The target was a RusA family crossover junction endodeoxyribonuclease from Enterobacteriaceae.

Target sequence: MAVYNILPIGKPRMTHADKWKKCPEVMRYWAFYDHVRLLGICMPESNSYASFILLMPKSWNKKKRAELNGQHHQGKPDLDNLMECLMEALFEDDTHIWDSRVTKLWGENGQIIIRESE

Starting minibinder sequence: DEEKEFFKIGRQVYLLIQIFGTPINRSERLSYLQDELDEILESGDESDLDKLEEVYNKVIKVVKNQ

Predicted structure:
């Protein structure tokens, strides 16, 4: 099991031409790409289990944070967008990935947790 | 050129904010600097390289003092 201290993001909507735009969402995409490589994140080609831990909003009071910490994240960004963003940062071509399981949860810190499925 | 340098610095500033501001450390100063960075990028004017470099230097200063 590997735990990486990195805030997961969903892949923004962009065309191929948009990849080079100087806008916040594109810059955050490339910053995430760089961060994944800096941390040396590795994912098994198969039987992977990835948990996206999304940072709880600052606006939540103490009671709400205590209730939802570690609970299922049921909102944006979508789970498939989170996985797509991670896969693009890890691989130039992910056609070799044939099996993966993903979850998203709330947490005190942004994290990506990677383990092999049992 | 200036376009390439603008892109490079922008990625580095966001990377530093992500490493030191969001996942582990909830720095209010880095949150303000991220808002400033977002404004520079929303304008889309690559000639604003001086403004971007100023934000970069502010981020470095905050990081060094944390």
């Amino acid at each position: 099991m590997a735990v990486y201290n990195i805030l997961p993001i969903g892949k923004p909507r962009m065309t191929h031409a948009d990849k080079w735009k100087k806008c916040p969402e594109v810059m955050r995409y490339w910053a995430f790409y760089d961060h994944v490589r800096l941390l040396g994140i590795c994912m098994p080609e198969s039987n992977s289990y990835a948990s996206f831990i999304l940072l709880m909003p600052k606006s939540w009071n103490k009671k709400k944070r205590a209730e939802l910490n570690g609970q299922h994240h049921q909102g944006k960004p979508d789970l498939d967008n989170l996985m797509e963003c991670l896969m693009e940062a890890l691989f130039e071509d992910d056609t070799h990935i044939w099996d993966s399981r993903v979850t998203k949860l709330w947490g005190e810190n942004g994290q990506i947790i990677i383990r092999e499925s049992e | 050129d200036e376009e390439k340098e603008f892109f490079k610095i922008g990625r580095q500033v966001y990377l530093l904010i992500q490493i030191f501001g969001t996942p582990i450390n909830r720095s209010e100063r880095l949150s303000y600097l991220q808002d400033e960075l977002d404004e520079i990028l929303e304008s889309g004017d690559e000639s604003d390289l001086d403004k971007l470099e100023e934000v970069y230097n502010k981020v470095i200063k905050v990081v060094k003092n944390q």

All structures and binding effects described here were inferred by computation, and none was observed experimentally.

The first mutant, Gln18Lys, was far inferior by the score to the starting design, which served as the parent sequence. Gln18, in the binder's first helix, had rested against the target's Ala31, whereas the mutant could not be placed on the target with confidence. A long, positively charged side chain may have been hard to accommodate against this part of the target helix.

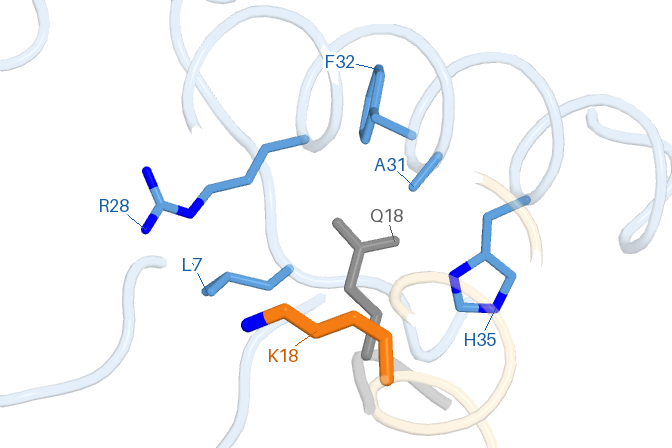
Gln18Lys beside target Arg28, Ala31, Phe32 and His35, with the old side chain in gray, the new one in orange and target residues in blue. Here and below, any dashes link polar atoms that lie close in one sampled model; some don't hold up in repeat predictions, and the text doesn't count them.

Glu42Lys with Glu46Leu left the modelled interaction about as strong as before, and the parent sequence was kept. In the binder, Glu42 of the second helix had lain against target Pro24, and Glu46 of the following loop had formed a salt bridge with target Lys22. Neither replacement held a steady contact, which suggested that both interactions were dispensable.

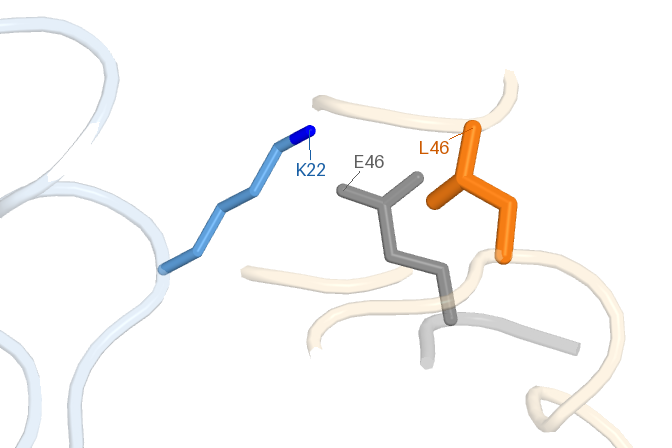
Glu46Leu shown with target Lys22.

A mutant combining Ile24Ala, Arg26Lys, Arg29Glu and Ser31Arg scored level with the parent sequence and was not adopted. Binder loop position 24 only grazed target Asn109 with either side chain, and position 29 made no lasting contact. Arg26 had lain against the like-charged target Lys58, and Lys26 lost that contact, but the new Arg31 brought another positive charge close to it. One repulsion may simply have replaced another.

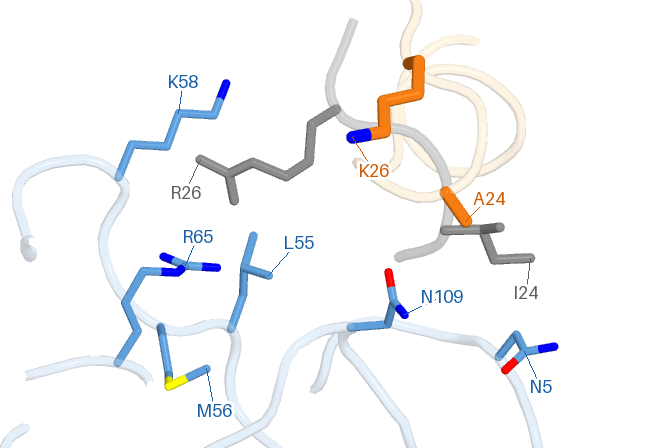
Arg26Lys and Ile24Ala near target Leu55, Met56, Lys58 and Asn109.

The modelled interaction became much weaker when Arg11Gln was paired with Leu15Met. On the binder's first helix, Arg11 had packed against target Trp30 and formed a salt bridge with target Asp34, while Leu15 had covered target Asp34 and His35. No reliable complex was predicted for the mutant. Glutamine cannot supply the charge for that bridge, a plausible cause, although the methionine may also have contributed.

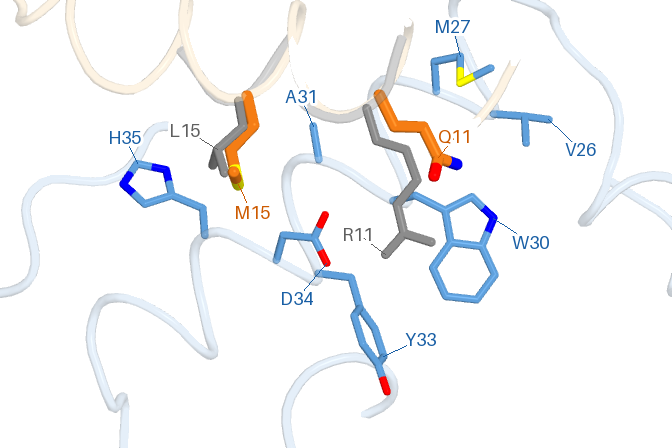
Leu15Met and Arg11Gln, overlaid on the earlier design's pose, with target Trp30, Asp34 and His35.

Together, Phe7Trp, Gln18Pro, Thr22Val and Ile24Ala gave a mutant that was greatly inferior by the score. Binder Phe7 had lain among target Trp20, Met27 and Trp30, and Gln18 against target Ala31, while Thr22 and Ile24 had made little or no contact. The mutant's placement was uncertain. Proline lacks the backbone NH needed for helical hydrogen bonding, making Gln18Pro the likeliest culprit, though it was not tested alone.

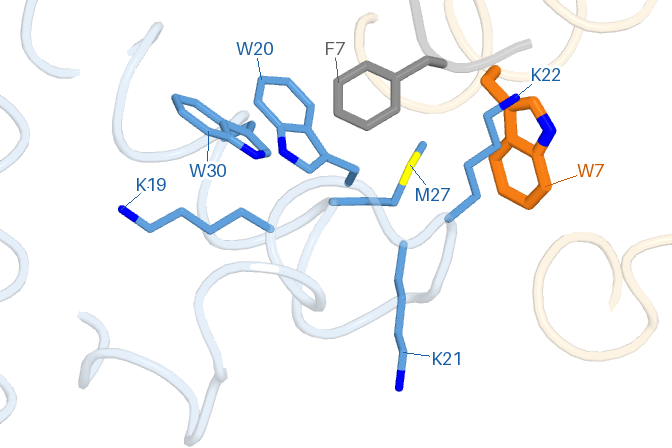
Phe7Trp among target Trp20, Lys22, Met27 and Trp30.

Leu15Gln with Gln18Leu weakened the modelled interaction. The pair swapped a nonpolar and a polar side chain on neighbouring turns of the binder's first helix, where Leu15 had met target Asp34 and His35, and Gln18 target Ala31. With no dependable pose to examine, it could only be inferred that the original arrangement matched this surface better.

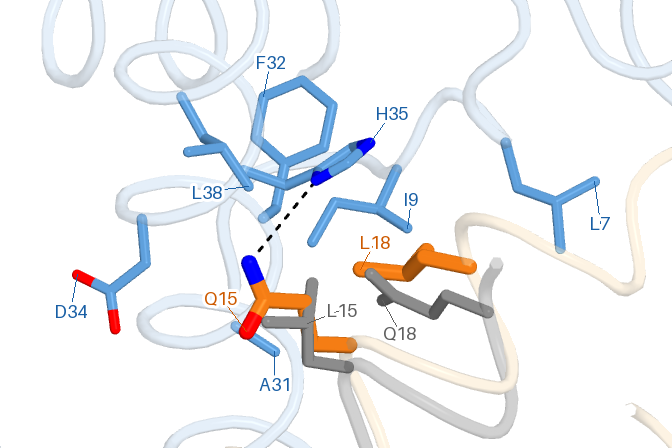
Gln18Leu and Leu15Gln facing target Ala31, Asp34 and His35.

On its own, Arg11Tyr was inferior to the parent sequence by the score, and its binding mode was unresolved. Tyrosine could in principle pack against target Trp30, but it could not replace the salt bridge to target Asp34. Arginine probably suited the site because it offered both a long stem for the ring and a positive tip for the carboxylate.

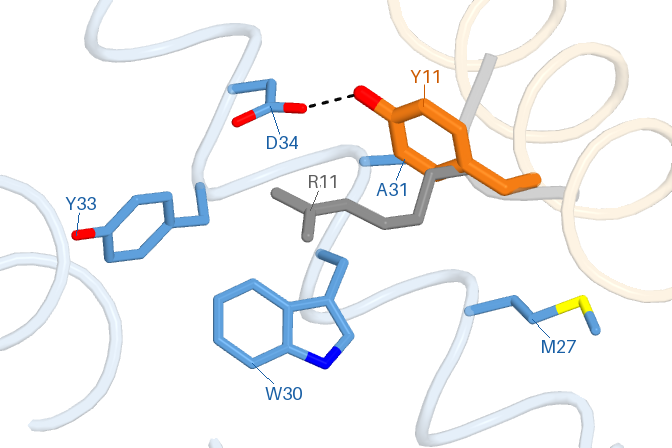
Arg11Tyr beside target Trp30 and Asp34.

The single mutation Gln18Tyr made the modelled interaction weaker. The binder's contact with target Ala31 gave way to a complex that could not be positioned reliably. As with lysine, the side chain may have been too large for the space where the two helices met.

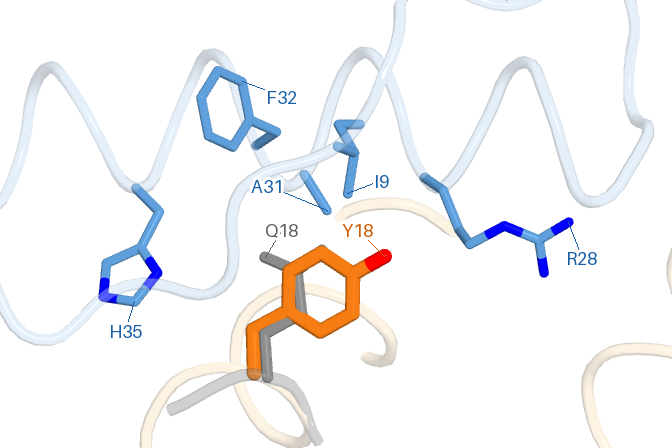
Gln18Tyr with target Arg28, Ala31, Phe32 and His35.

Asp38Val and Gly44Glu together made no appreciable difference to the score, so the parent sequence stood. Asp38, in the binder's second helix, had packed against target Pro24 and paired with target Arg28; valine only brushed the proline. Loop residue Glu44 lost the glycine's faint contact with target Lys22, and binder Glu46 lost its salt bridge to that lysine. New contacts may have compensated, including a hydrogen bond from binder Ser43 to the same lysine, involving the backbone, and packing of binder Tyr14 against target Ala31.

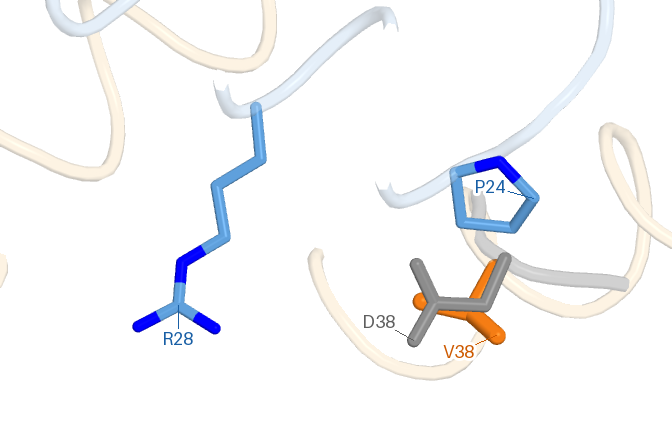
Asp38Val next to target Pro24 and Arg28.

The mutant carrying Leu15Ile, Pro23Gly, Asp38Glu and Glu42Asp was inferior by the score. It had no trustworthy pose, so the fate of the binder's contacts at Leu15 (target Asp34 and His35), Asp38 (target Pro24 and Arg28) and Glu42 (target Pro24) was unknown. Isoleucine branches closer to the backbone than leucine and may have fitted poorly, while glycine may have loosened the binder loop near target Asn109.

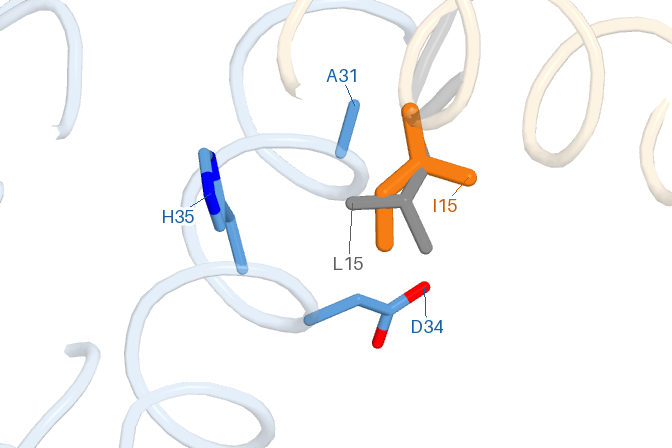
Leu15Ile opposite target Ala31, Asp34 and His35.

With Thr22Val alone, the modelled interaction grew stronger, and this mutant became the parent sequence. Thr22, at the end of the binder's first helix, had made no steady contact, and valine only just reached target Asn109. Elsewhere, target Lys22 exchanged its salt bridge with binder Glu46 for a hydrogen bond with binder Ser47. Replacing a hydroxyl with a methyl group may have favored a nonpolar setting, but these contacts did little to explain the gain.

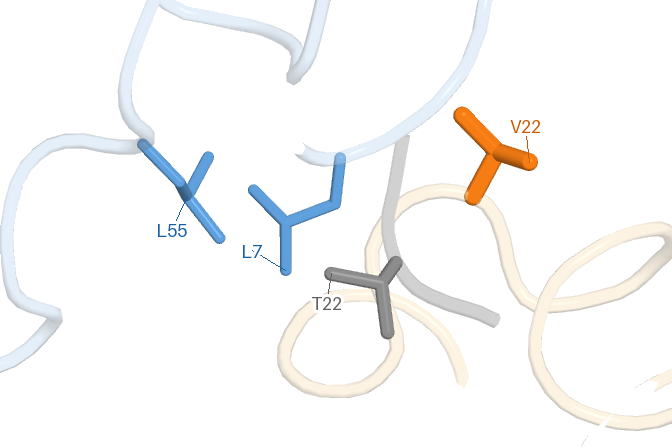
Thr22Val near target Leu7 and Leu55.

Phe7Trp combined with Val63Ile was superior by the score, and both mutations were carried forward. In the parent sequence, binder Phe7 had touched target Trp20 and Met27; the larger indole ring lay against target Lys22, Cys23 and Met27, while a few nearby packing contacts were lost. Position 63, in the binder's third helix, stayed out of the interface. Tryptophan was thus the more obvious contributor, although an internal effect of isoleucine could not be excluded. Both Phe7Trp and Thr22Val had appeared in the mutant containing Pro18, which added to the suspicion on the proline.

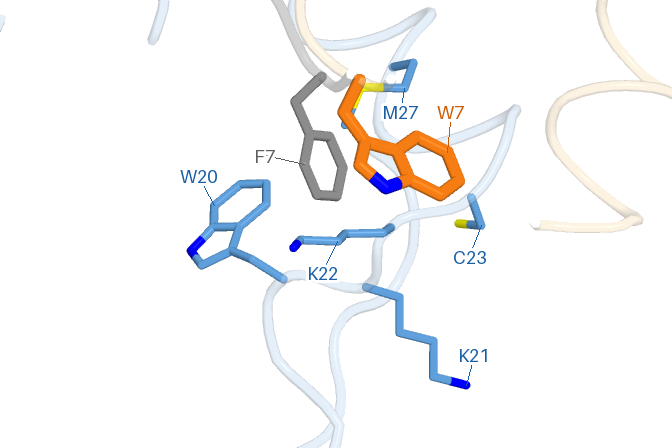
Phe7Trp with target Trp20, Lys22, Cys23 and Met27.

Adding Gly10Leu and Gln18Asn strengthened the modelled interaction, giving a new parent sequence. Where the binder's glycine had offered no side chain, Leu10 packed against target Lys22 and Met27, and leucine is also the better helix former. The shorter Asn18 stayed on target Ala31 but hydrogen-bonded to target His35, whereas Gln18 in the parent sequence had bonded to the backbone of target Arg28. Binder Trp7 also gained target Trp20 and Trp30 while leaving Cys23, and binder Tyr14 lost target Pro24 and Arg28. The added nonpolar surface and the new hydrogen bond may both have helped.

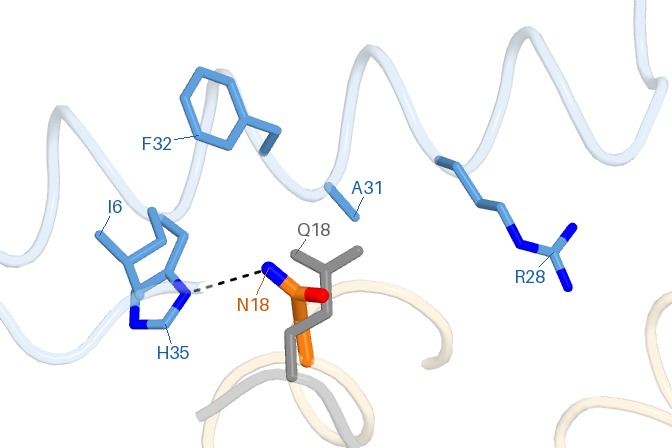
Gln18Asn among target Arg28, Ala31, Phe32 and His35.

The score favored the mutant with Phe6Glu, Leu30Phe, Ile60Val and Val62Leu, and all four mutations entered the parent sequence. Binder Phe6 had merely packed against target Lys22, whereas Glu6 kept that contact and added a salt bridge; binder Glu46 also came to rest on the lysine. The other three positions, in the binder's second and third helices, had no steady target contact before or after. Charge complementarity was the simplest explanation, though changes within the binder may have shared in the gain.

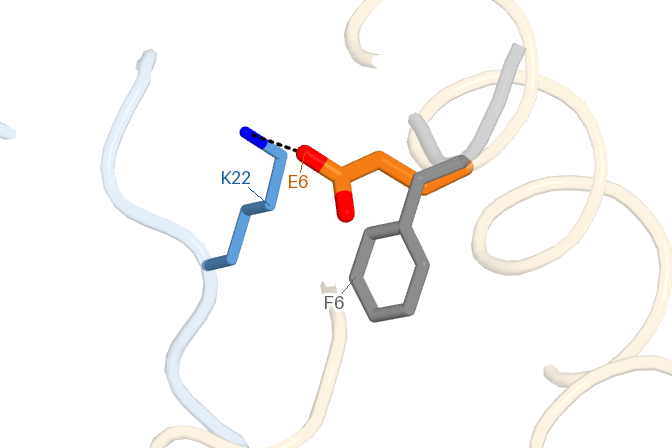
Phe6Glu beside target Lys22.

Asn25Pro, Arg26Lys, Leu37Phe and Leu41Ile together left the modelled interaction far weaker. In the binder loop, Asn25 had lain against target Lys58 and Arg26 had made a backbone hydrogen bond with it. In the binder's second helix, Leu41 had covered target Lys22, Cys23 and Pro24, while Leu37 made no steady contact. The mutant could not be docked convincingly. Since Arg26Lys had been tolerated in an earlier mutant, a loop constrained by proline or disturbed packing around positions 37 and 41 seemed more likely causes.

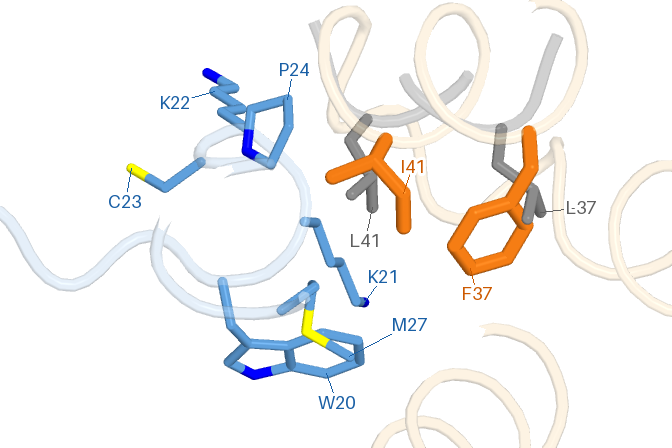
Leu41Ile and Leu37Phe near target Lys22, Cys23, Pro24 and Met27.

The combination of Trp7Phe, Asn18Asp, Asn25His and Gln34Lys proved inferior by the score. Binder Phe7 kept all of the tryptophan's partners and added target Val26, so lost packing there was not an evident cause. Binder Asp18, however, lost the hydrogen bond to target His35 and only skimmed the helix, and His25 no longer held target Lys58. Binder Gln34 had hydrogen-bonded to target Arg28, whereas Lys34 set a like charge against it, and binder Glu3 lost its salt bridge to target Lys22. These polar changes probably accounted for the decline.

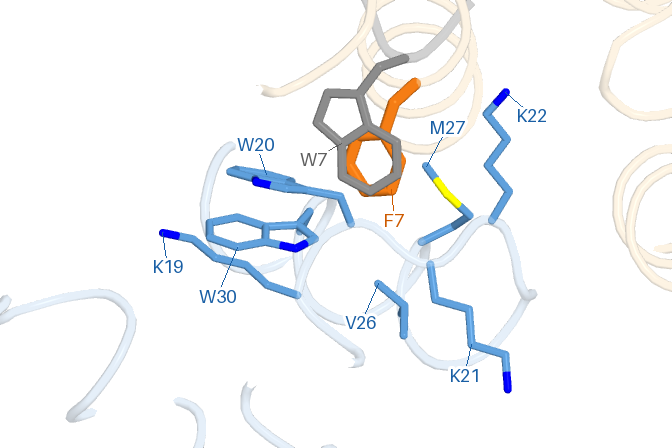
Trp7Phe surrounded by target Trp20, Lys21, Lys22, Val26, Met27 and Trp30.

A weaker modelled interaction followed from Glu3Tyr, Val22Met, Asn25Glu and Asp38Asn. Binder Tyr3 packed against target Lys22 and hydrogen-bonded to the backbone of target Trp20, but gave up the salt bridge. Binder Asn38 lost target Pro24 and Arg28, and Glu25 failed to engage target Lys58 despite its opposite charge. Binder Val22 had by then settled against target Ile6 and Gly110; the longer methionine instead reached target Asn5, Ile6 and Leu7. Binder Asn18 also lost target Ala31 and His35, and binder Ile19 lost target Leu38, suggesting that this end of the helix had been displaced.

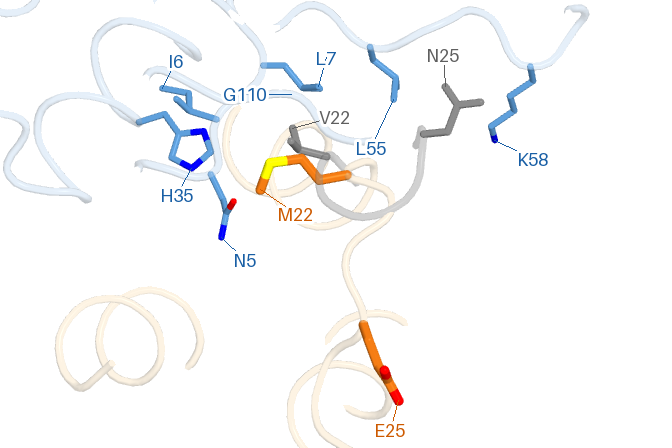
Val22Met and Asn25Glu with target Asn5, Ile6, Leu7, Lys58 and Gly110.

The best design overall carried Phe6Glu, Phe7Trp, Gly10Leu, Gln18Asn, Thr22Val, Leu30Phe, Ile60Val, Val62Leu and Val63Ile. It was far superior to the starting design by the score, and its interface was predicted with confidence.

Final sequence: DEEKEEWKILRQVYLLINIFGVPINRSERFSYLQDELDEILESGDESDLDKLEEVYNKVVKLIKNQ

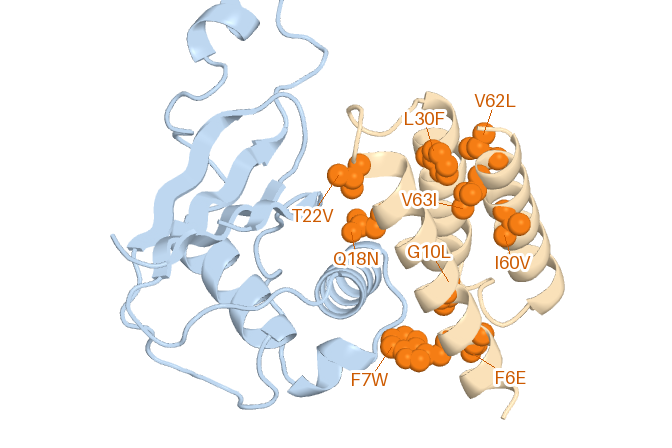
The whole final complex, with the target in pale blue, the binder in pale orange and the side chains that differ from the start as orange spheres.

The predictions favored a binder whose first helix carried most of the interface. At one end, Trp7 and Leu10 supplied nonpolar bulk against target Lys22 and Met27, with Trp7 also reaching target Trp20 and Trp30, while acidic residues at binder positions 3 and 6 paired with target Lys22. In the middle, the preferred binder residues were Arg11 for target Trp30 and Asp34, Leu15 for target Asp34 and His35, and a small, neutral amide, Asn18, for target Ala31 and His35. Binder Tyr14 and Ile19 added packing on target Met27 and Leu38, respectively, and a compact nonpolar Val22 suited target Ile6 and Gly110. In support, binder Asn25 met target Lys58, Leu41 lay against target Pro24, and Gln34 and Asp38 offered polar partners to target Arg28, although the Asp38 salt bridge could be lost without evident cost in one mutant.

The predictions disfavored replacing binder Arg11 or placing lysine or tyrosine at position 18. Less certainly, because the mutations came in groups, they argued against proline, leucine or aspartate at binder position 18, against any tested replacement of Leu15 or Asn25, and against a positive charge facing target Arg28.